Student: The target is a STAS domain-containing protein from Lebetimonas: MEVKVHNNTITIKGNITTIADAEQIINILHSINDKDIIIIKILESFALPSSIIGELLKLHDMGKKIVLEVRDPVLYELIDDLNLTKTFSVKRI

The starting design is a 67-residue minibinder: SEEEKIEIVEDRLAEIRNKRISRFEEMIKENPGNPELVKQLEFNIEHLFDDEEFYEKAKKFMLKELN

A model of the two together, with the target as the first chain:
Amino acid sequence: MEVKVHNNTITIKGNITTIADAEQIINILHSINDKDIIIIKILESFALPSSIIGELLKLHDMGKKIVLEVRDPVLYELIDDLNLTKTFSVKRI
Amino acid sequence: SEEEKIEIVEDRLAEIRNKRISRFEEMIKENPGNPELVKQLEFNIEHLFDDEEFYEKAKKFMLKELN
């Protein structure tokens, strides 16, 4: 997994598949907690750990706008099944 | 009743969990020559919905959708 941060945008390449991967992303989310809009681009992963989804819901409850850009259809199906496509302003890329 | 709504939401989350597990198991079968992908899929099956904060927030959100 590779993560790049630019301003309010987190770009994630590869699959998010370990506890360490999830912790890295959560730490990055905490490091840009001063932004009102957070854009997360998930380019390849078929999954999003529940700890990350929970952190995004926490940030959303705090009044932040989450924009989740998703390429993999398996990941999109998960977010849609949870009824979170509007909550995370999901864009398919 | 509130208890009935909670049961509906919990059943839906269990259904979603089982659907994801089944989907990941299918992907393992489709990719027998990719041990790194299989390892990644097995990790996600084991840890699906194991975050308590996520689970409680997802339940709360879905309960709101029922009301």

How does it sit on the target?

Tutor: Its first helix lies along target Val74 to Leu82, its second reaches target Asn15 to Ile19, and both meet target Phe46. A loop passes target Ser50, and the third helix covers target Ile53, Leu57 and Leu84. All structures and binding effects here are computed predictions, not measurements. Each candidate changes the best binder so far, called the reference.

Student: Take glutamate 53 to leucine and phenylalanine 61 to valine. Glu53 grazes target Lys58, and Phe61 rests on target Asn83 and Leu84. Where does this land relative to the start?

Tutor: Above it in predicted binding, so it becomes the reference. Leu53 lies against target Gly54 and Lys58, while Val61 keeps target Leu84. Leucine may suit the flat surface by the glycine, though either change could be responsible.

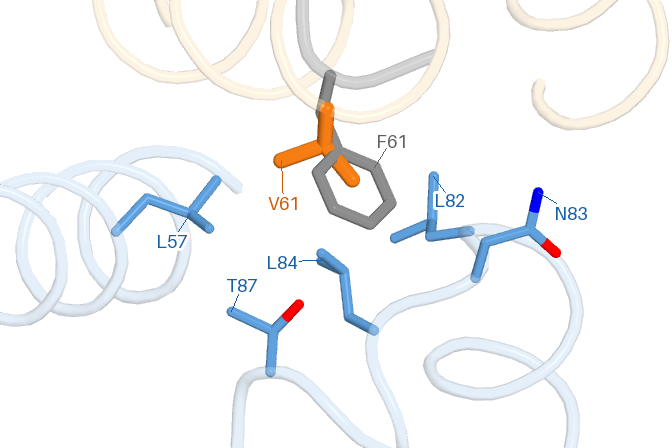
Phenylalanine 61 (gray) to valine (orange), with target Asn83 and Leu84 in blue. Each close-up shows one of several predicted models, with close polar atoms joined by dashes; some don't hold up in repeat predictions, and the text doesn't count them.

Student: Next come arginine 23 to glutamine and lysine 57 to tyrosine. Arg23 touches target Val74 and pairs with Glu77; Lys57 touches target Leu57 and Lys58 and pairs with Asp61. Gain, loss or neutral?

Tutor: Neutral, as modelled, and the reference stays. Gln23 hardly reaches the target, while Tyr57 keeps lysine's neighbours without the salt bridge. Neither charge pair seems essential.

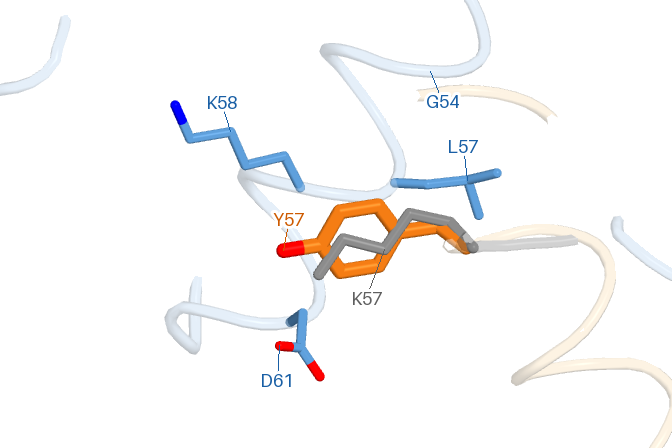
Lysine 57 to tyrosine, beside target Leu57, Lys58 and Asp61.

Student: What about arginine 20 to histidine with phenylalanine 43 to tyrosine? Arg20 pairs with target Glu77 and Asp81, touches Leu78 and hydrogen-bonds to Val74's backbone. Phe43 covers target Ile16 to Ile19 and Pro49. Good or bad for binding?

Tutor: Very bad, by the prediction. The binder has no reliable placement, so there are no new contacts to interpret. Tyrosine's hydroxyl may fit poorly where the plain ring nestles, but the histidine could also matter.

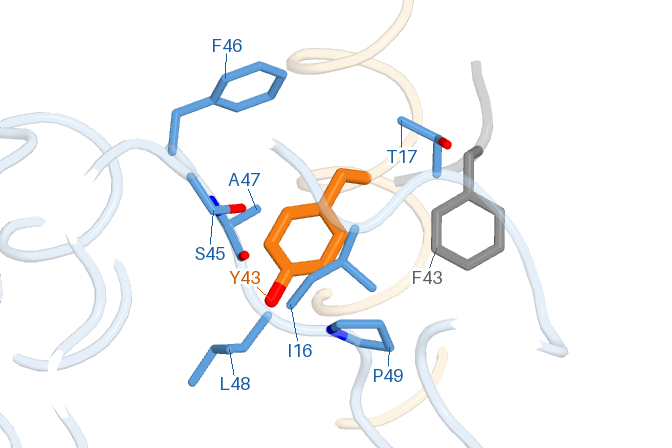
Phenylalanine 43 to tyrosine, laid onto the reference pose near target Ile16, Thr17 and Pro49.

Student: Consider arginine 23 to phenylalanine and leucine 41 to glutamate. Arg23 meets target Val74 and Glu77, and Leu41 leans on target Phe46. How does this compare with the reference?

Tutor: On par in the prediction, so neither is kept. Phe23 touches target Phe46 and Val74, and Glu41 still reaches that Phe46, though binder Leu37 loses it. Gains and losses may cancel.

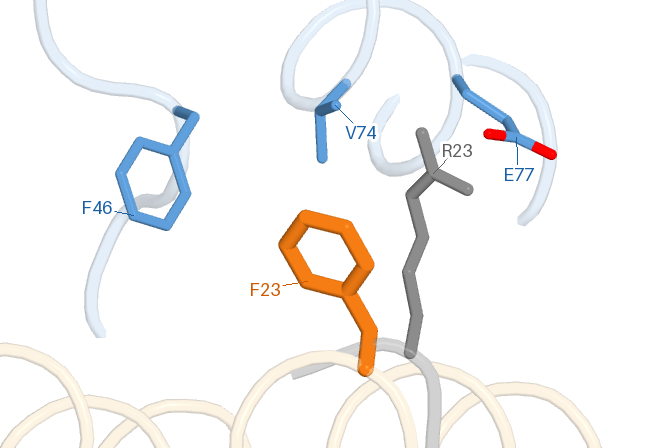
Arginine 23 to phenylalanine, with target Phe46, Val74 and Glu77.

Student: How would you label glutamine 40 to threonine with valine 61 to alanine? Gln40 hydrogen-bonds to target Asn15 and touches Thr17 and Phe46; Val61 touches target Leu84.

Tutor: Neutral for predicted binding, leaving the reference unchanged. Thr40 keeps those neighbours without the hydrogen bond, and Ala61 has no lasting contact. Both lost interactions appear dispensable.

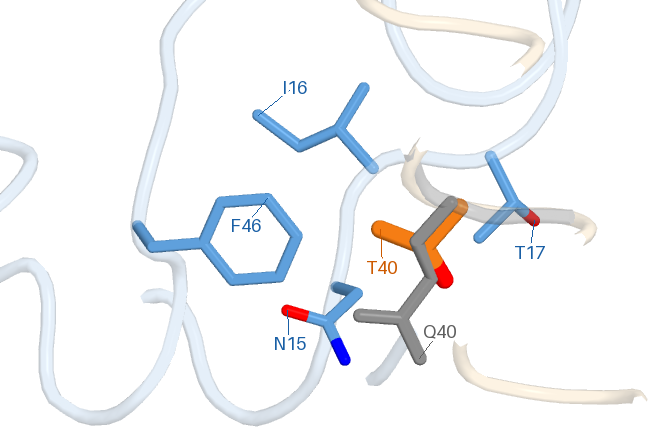
Glutamine 40 to threonine, near target Asn15, Thr17 and Phe46.

Student: Is isoleucine 16 to asparagine with arginine 20 to methionine good or bad? Binder Ile16 rests on target Asp81 and Leu82, beside Arg20's salt bridges.

Tutor: Bad for expected binding, with no dependable pose. Polar asparagine plausibly makes a poor cover for target Leu82, although this pair cannot separate the two changes.

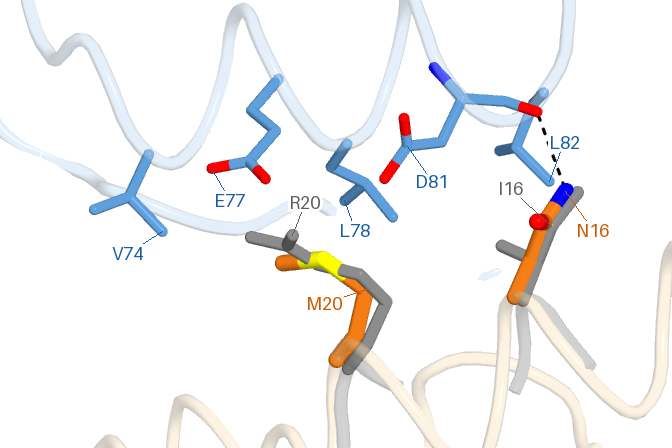
Arginine 20 to methionine and isoleucine 16 to asparagine, with target Leu78, Asp81 and Leu82.

Student: In the loop, take phenylalanine 49 to leucine and aspartate 51 to methionine. Phe49 touches target Leu82; Asp51 sits against target Ser50 and Ser51, with a backbone hydrogen bond to the former. Where does this land?

Tutor: Far below the reference in the prediction, without a trustworthy placement. Losing the ring, or putting a long nonpolar side chain beside the serines, might unsettle the loop.

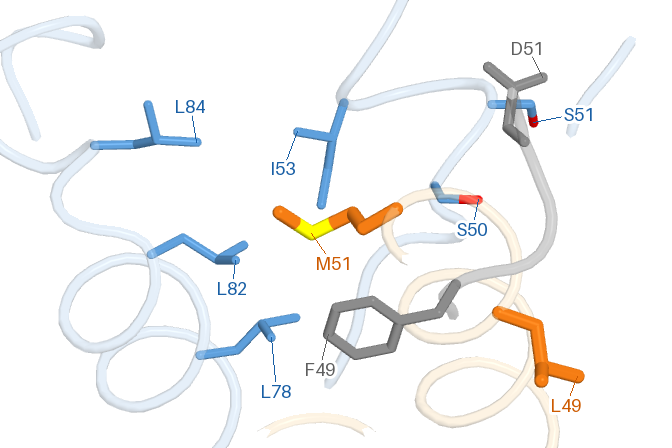
Aspartate 51 to methionine and phenylalanine 49 to leucine, laid onto the reference pose near target Ser50, Ser51 and Leu82.

Student: Phenylalanine 54 to glycine comes alone. The ring contacts target Ser50, Ile53 and Leu82. Gain, loss or neutral?

Tutor: A large predicted loss, and the binder's position becomes uncertain. This single change shows that the model depends on Phe54. Glycine probably leaves a hydrophobic gap, and its flexibility may also weaken the helix.

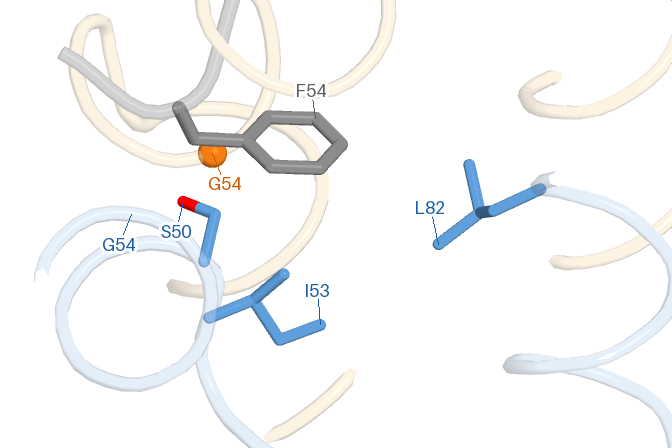
Phenylalanine 54 to glycine, laid onto the reference pose by target Ser50, Ile53 and Leu82.

Student: Arginine 20 to serine also comes alone, at the residue meeting target Val74, Glu77, Leu78 and Asp81. Good or bad?

Tutor: Good for predicted binding, and it becomes the reference. Ser20 only brushes target Leu78, but binder Arg12 now pairs with target Asp81, Lys39 reaches target Thr17, and Gln40 hydrogen-bonds to target Ser45. Removing arginine may let the binder settle differently. A residue with many contacts is not necessarily helping.

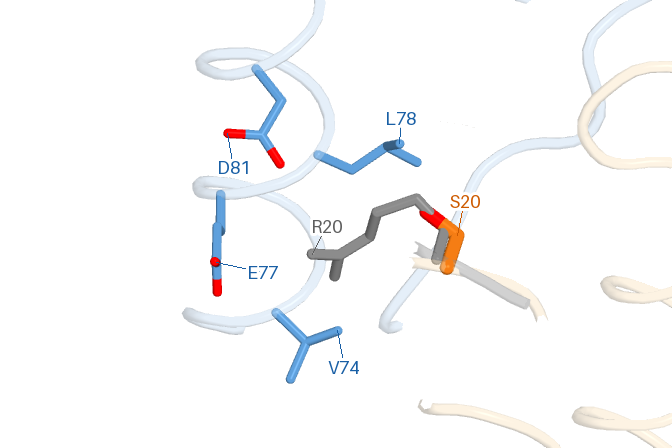
Arginine 20 to serine, facing target Val74, Glu77, Leu78 and Asp81.

Student: Now asparagine 44 to methionine and alanine 58 to isoleucine. Asn44 touches target Ala47, and Ala58 scarcely reaches target Leu57. Above, below or on par?

Tutor: Far above the reference, as computed, and both carry forward. Met44 spreads over target Ile16, Ala47, Leu48 and Pro49, while Ile58 meets target Leu57, Leu82 and Leu84. Both seem to fill spare hydrophobic space, and their separate shares are unknown.

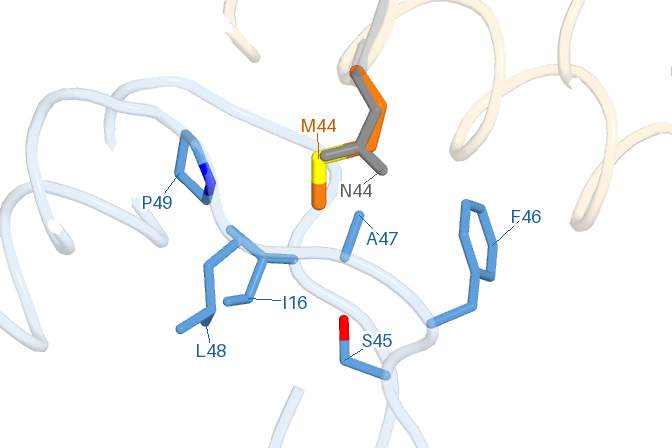
Asparagine 44 to methionine, among target Ile16, Ala47, Leu48 and Pro49.

Student: What label fits aspartate 51 to serine with methionine 62 to phenylalanine? Asp51 lies on target Ser50 and Ser51, and Met62 skims target Asp81 to Asn83.

Tutor: Neutral in the model, so the reference stands. The new serine reproduces aspartate's contacts, suggesting the charge is unnecessary. Phe62 rests on target Leu82 and Asn83, but binder Arg12 loses its salt bridge.

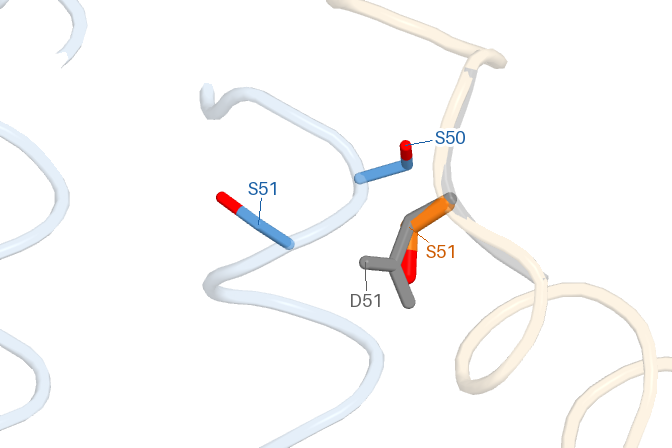
Aspartate 51 to serine, beside target Ser50 and Ser51.

Student: Take glutamine 40 to glutamate and leucine 41 to alanine. Both old residues touch target Phe46, and Gln40 also meets target Asn15 and Thr17. Good or bad?

Tutor: Good, by the prediction, giving a new reference. Glu40 hydrogen-bonds to target Asn15 and Ser45 and to the backbone of Phe46 and Ala47. Ala41 keeps target Phe46, joined by binder Met27 and Leu37. A carboxylate suits backbone NH groups, and alanine may allow a closer approach, but neither change is isolated.

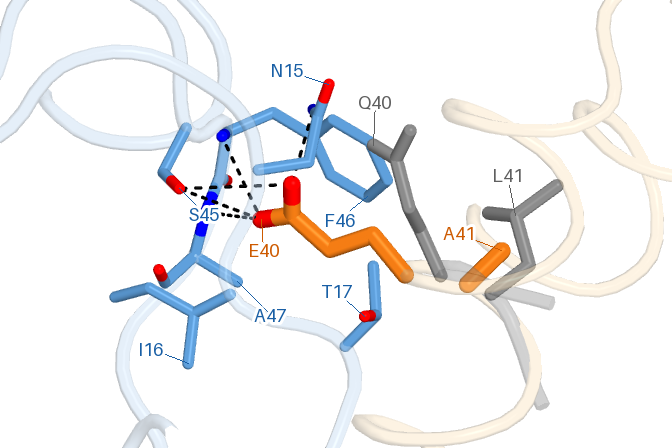
Glutamine 40 to glutamate and leucine 41 to alanine, with target Asn15, Ser45, Phe46 and Ala47.

Student: Where does leucine 48 to glycine with aspartate 51 to serine land? Both old residues make backbone hydrogen bonds with target Ser50, and binder Leu48 also touches target Leu78.

Tutor: Above the reference in modelled binding, and both are kept. Both positions retain their bonds to target Ser50, although binder His47 loses its own and Gly48 cannot reach target Leu78. Binder Ile58 regains target Leu57. The contacts do not clearly explain the gain; glycine might ease the turn.

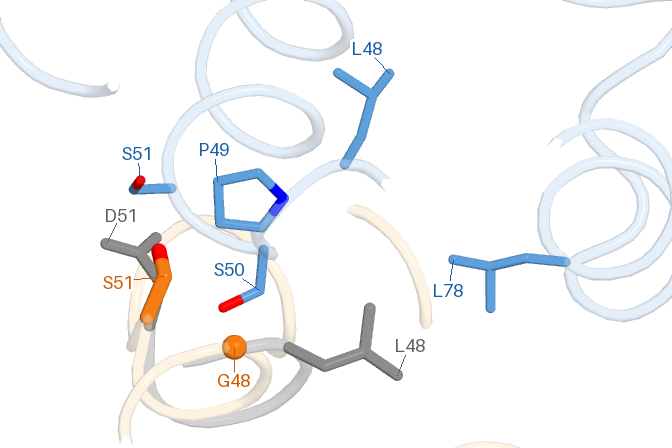
Leucine 48 to glycine and aspartate 51 to serine, near target Ser50, Ser51 and Leu78.

Student: Next are glutamate 36 to phenylalanine and alanine 41 to phenylalanine. Glu36 grazes target Asn15 and Thr17, and Ala41 sits against target Phe46. Gain, loss or neutral?

Tutor: A large computed loss. Phe36 touches target Asn15, but Phe41 hardly meets target Phe46, and binder Glu40 loses target Ile16. The bulky rings may keep the second helix from seating well.

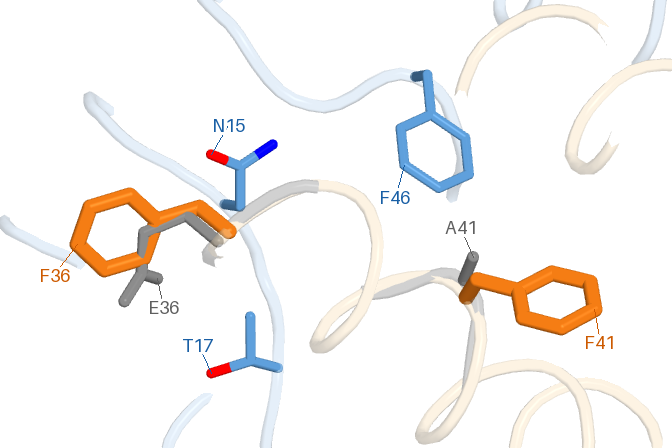
Glutamate 36 and alanine 41 to phenylalanine, with target Asn15, Thr17 and Phe46.

Student: Is leucine 53 to isoleucine with phenylalanine 54 to leucine good or bad? Leu53 covers target Gly54 and Lys58, and Phe54 spans target Ser50, Ile53 and Leu82.

Tutor: Very bad for predicted binding. The new isoleucine makes no steady contact, and Leu54 falls short of target Leu82. Both swaps stay hydrophobic, so shape and reach probably matter here.

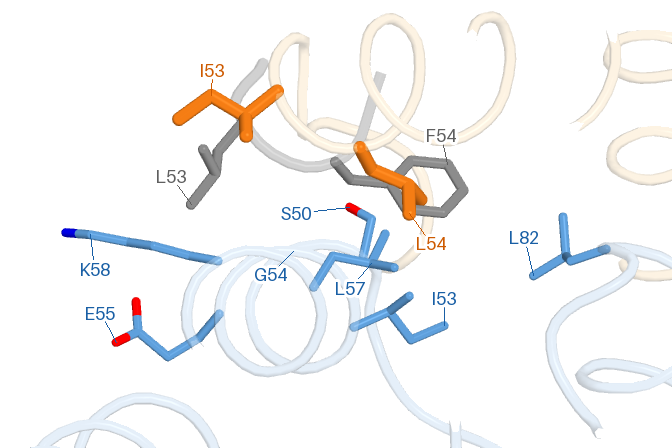
Phenylalanine 54 to leucine and leucine 53 to isoleucine, facing target Ile53, Gly54, Lys58 and Leu82.

Student: Consider serine 20 to methionine with valine 61 to alanine. Ser20 brushes target Leu78, and Val61 touches target Leu84. Where does this stand?

Tutor: Level with the reference in the prediction, and it is not adopted. Met20 settles against target Leu78, while Ala61 loses contact. Since Ala61 is also tolerated in an earlier candidate, the added packing seems to offer little.

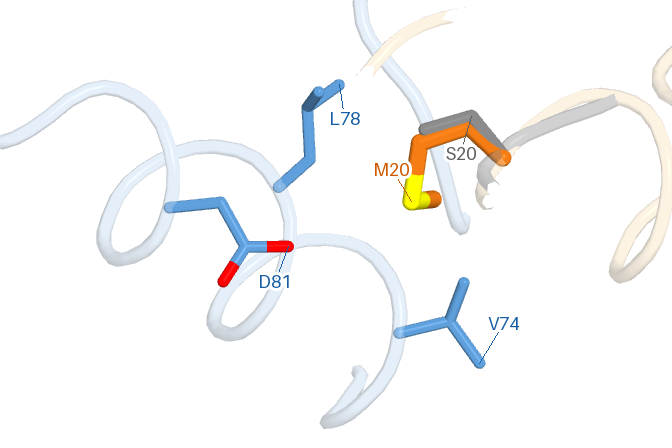
Serine 20 to methionine, beside target Val74, Leu78 and Asp81.

Student: How would you label lysine 19 to tyrosine with isoleucine 58 to phenylalanine? Lys19 pairs with target Glu77 and Asp81, and Ile58 touches target Leu57, Leu82 and Leu84.

Tutor: A predicted loss. Tyr19 only grazes target Asp81, binder Arg12 loses its salt bridge too, and Phe58 misses target Leu57. Weaker charge pairing, an ill-fitting ring, or both could account for it.

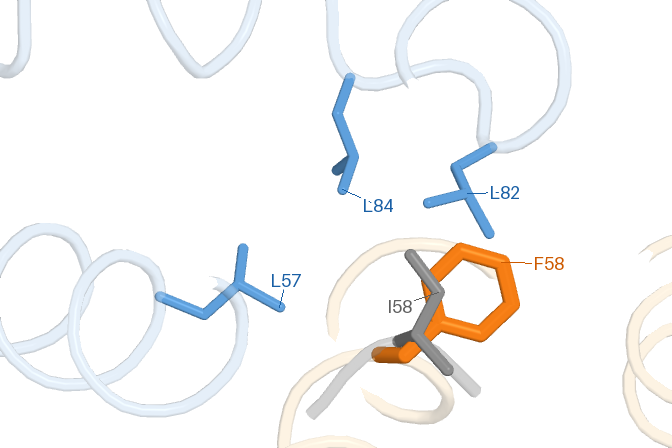
Isoleucine 58 to phenylalanine, among target Leu57, Leu82 and Leu84.

Student: Which design is best overall?

Tutor: The one carrying Ser20, Glu40, Ala41, Met44, Gly48, Ser51, Leu53, Ile58 and Val61. It has a confidently modelled interface and is predicted to bind far better than the start: SEEEKIEIVEDRLAEIRNKSISRFEEMIKENPGNPELVKEAEFMIEHGFDSELFYEKIKKVMLKELN

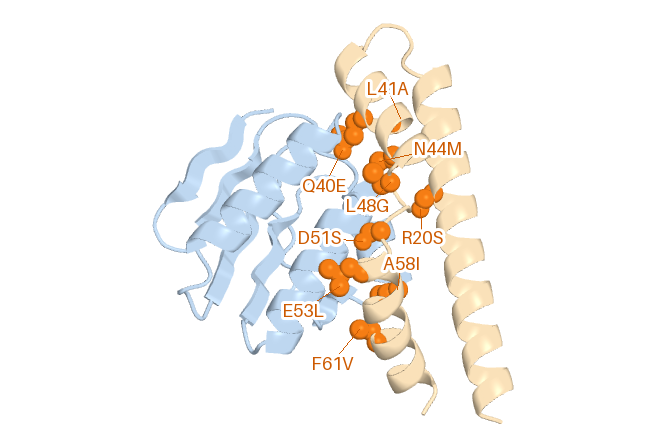
The final complex, with the target pale blue, the binder pale orange and the changed side chains as orange spheres.

Student: So what does this target want from a binder?

Tutor: The predictions favor closely fitted hydrophobic side chains in two areas. Binder Phe43 and Met44 cover the target loops around Thr17 and Pro49. Binder Leu53, Phe54 and Ile58 cover the surface formed by target Ile53, Gly54, Leu57, Leu82 and Leu84, with the clearest evidence for the ring of Phe54.

Around these, they favor glutamate at binder position 40 to bond with the target backbone, paired with a small residue at 41, and a loop with Gly48 and Ser51 against target Ser50. On the first helix, they favor keeping nonpolar Ile16, with positive Arg12 and Lys19 facing the acidic patch of target Glu77 and Asp81, and serine or methionine over arginine at 20.

They disfavor shrinking Phe54. Judging only from paired changes, they also warn against tyrosine at binder position 43 or 19, asparagine at 16, isoleucine at 53, rings at 36, 41 or 58, and leucine at 49 with methionine at 51.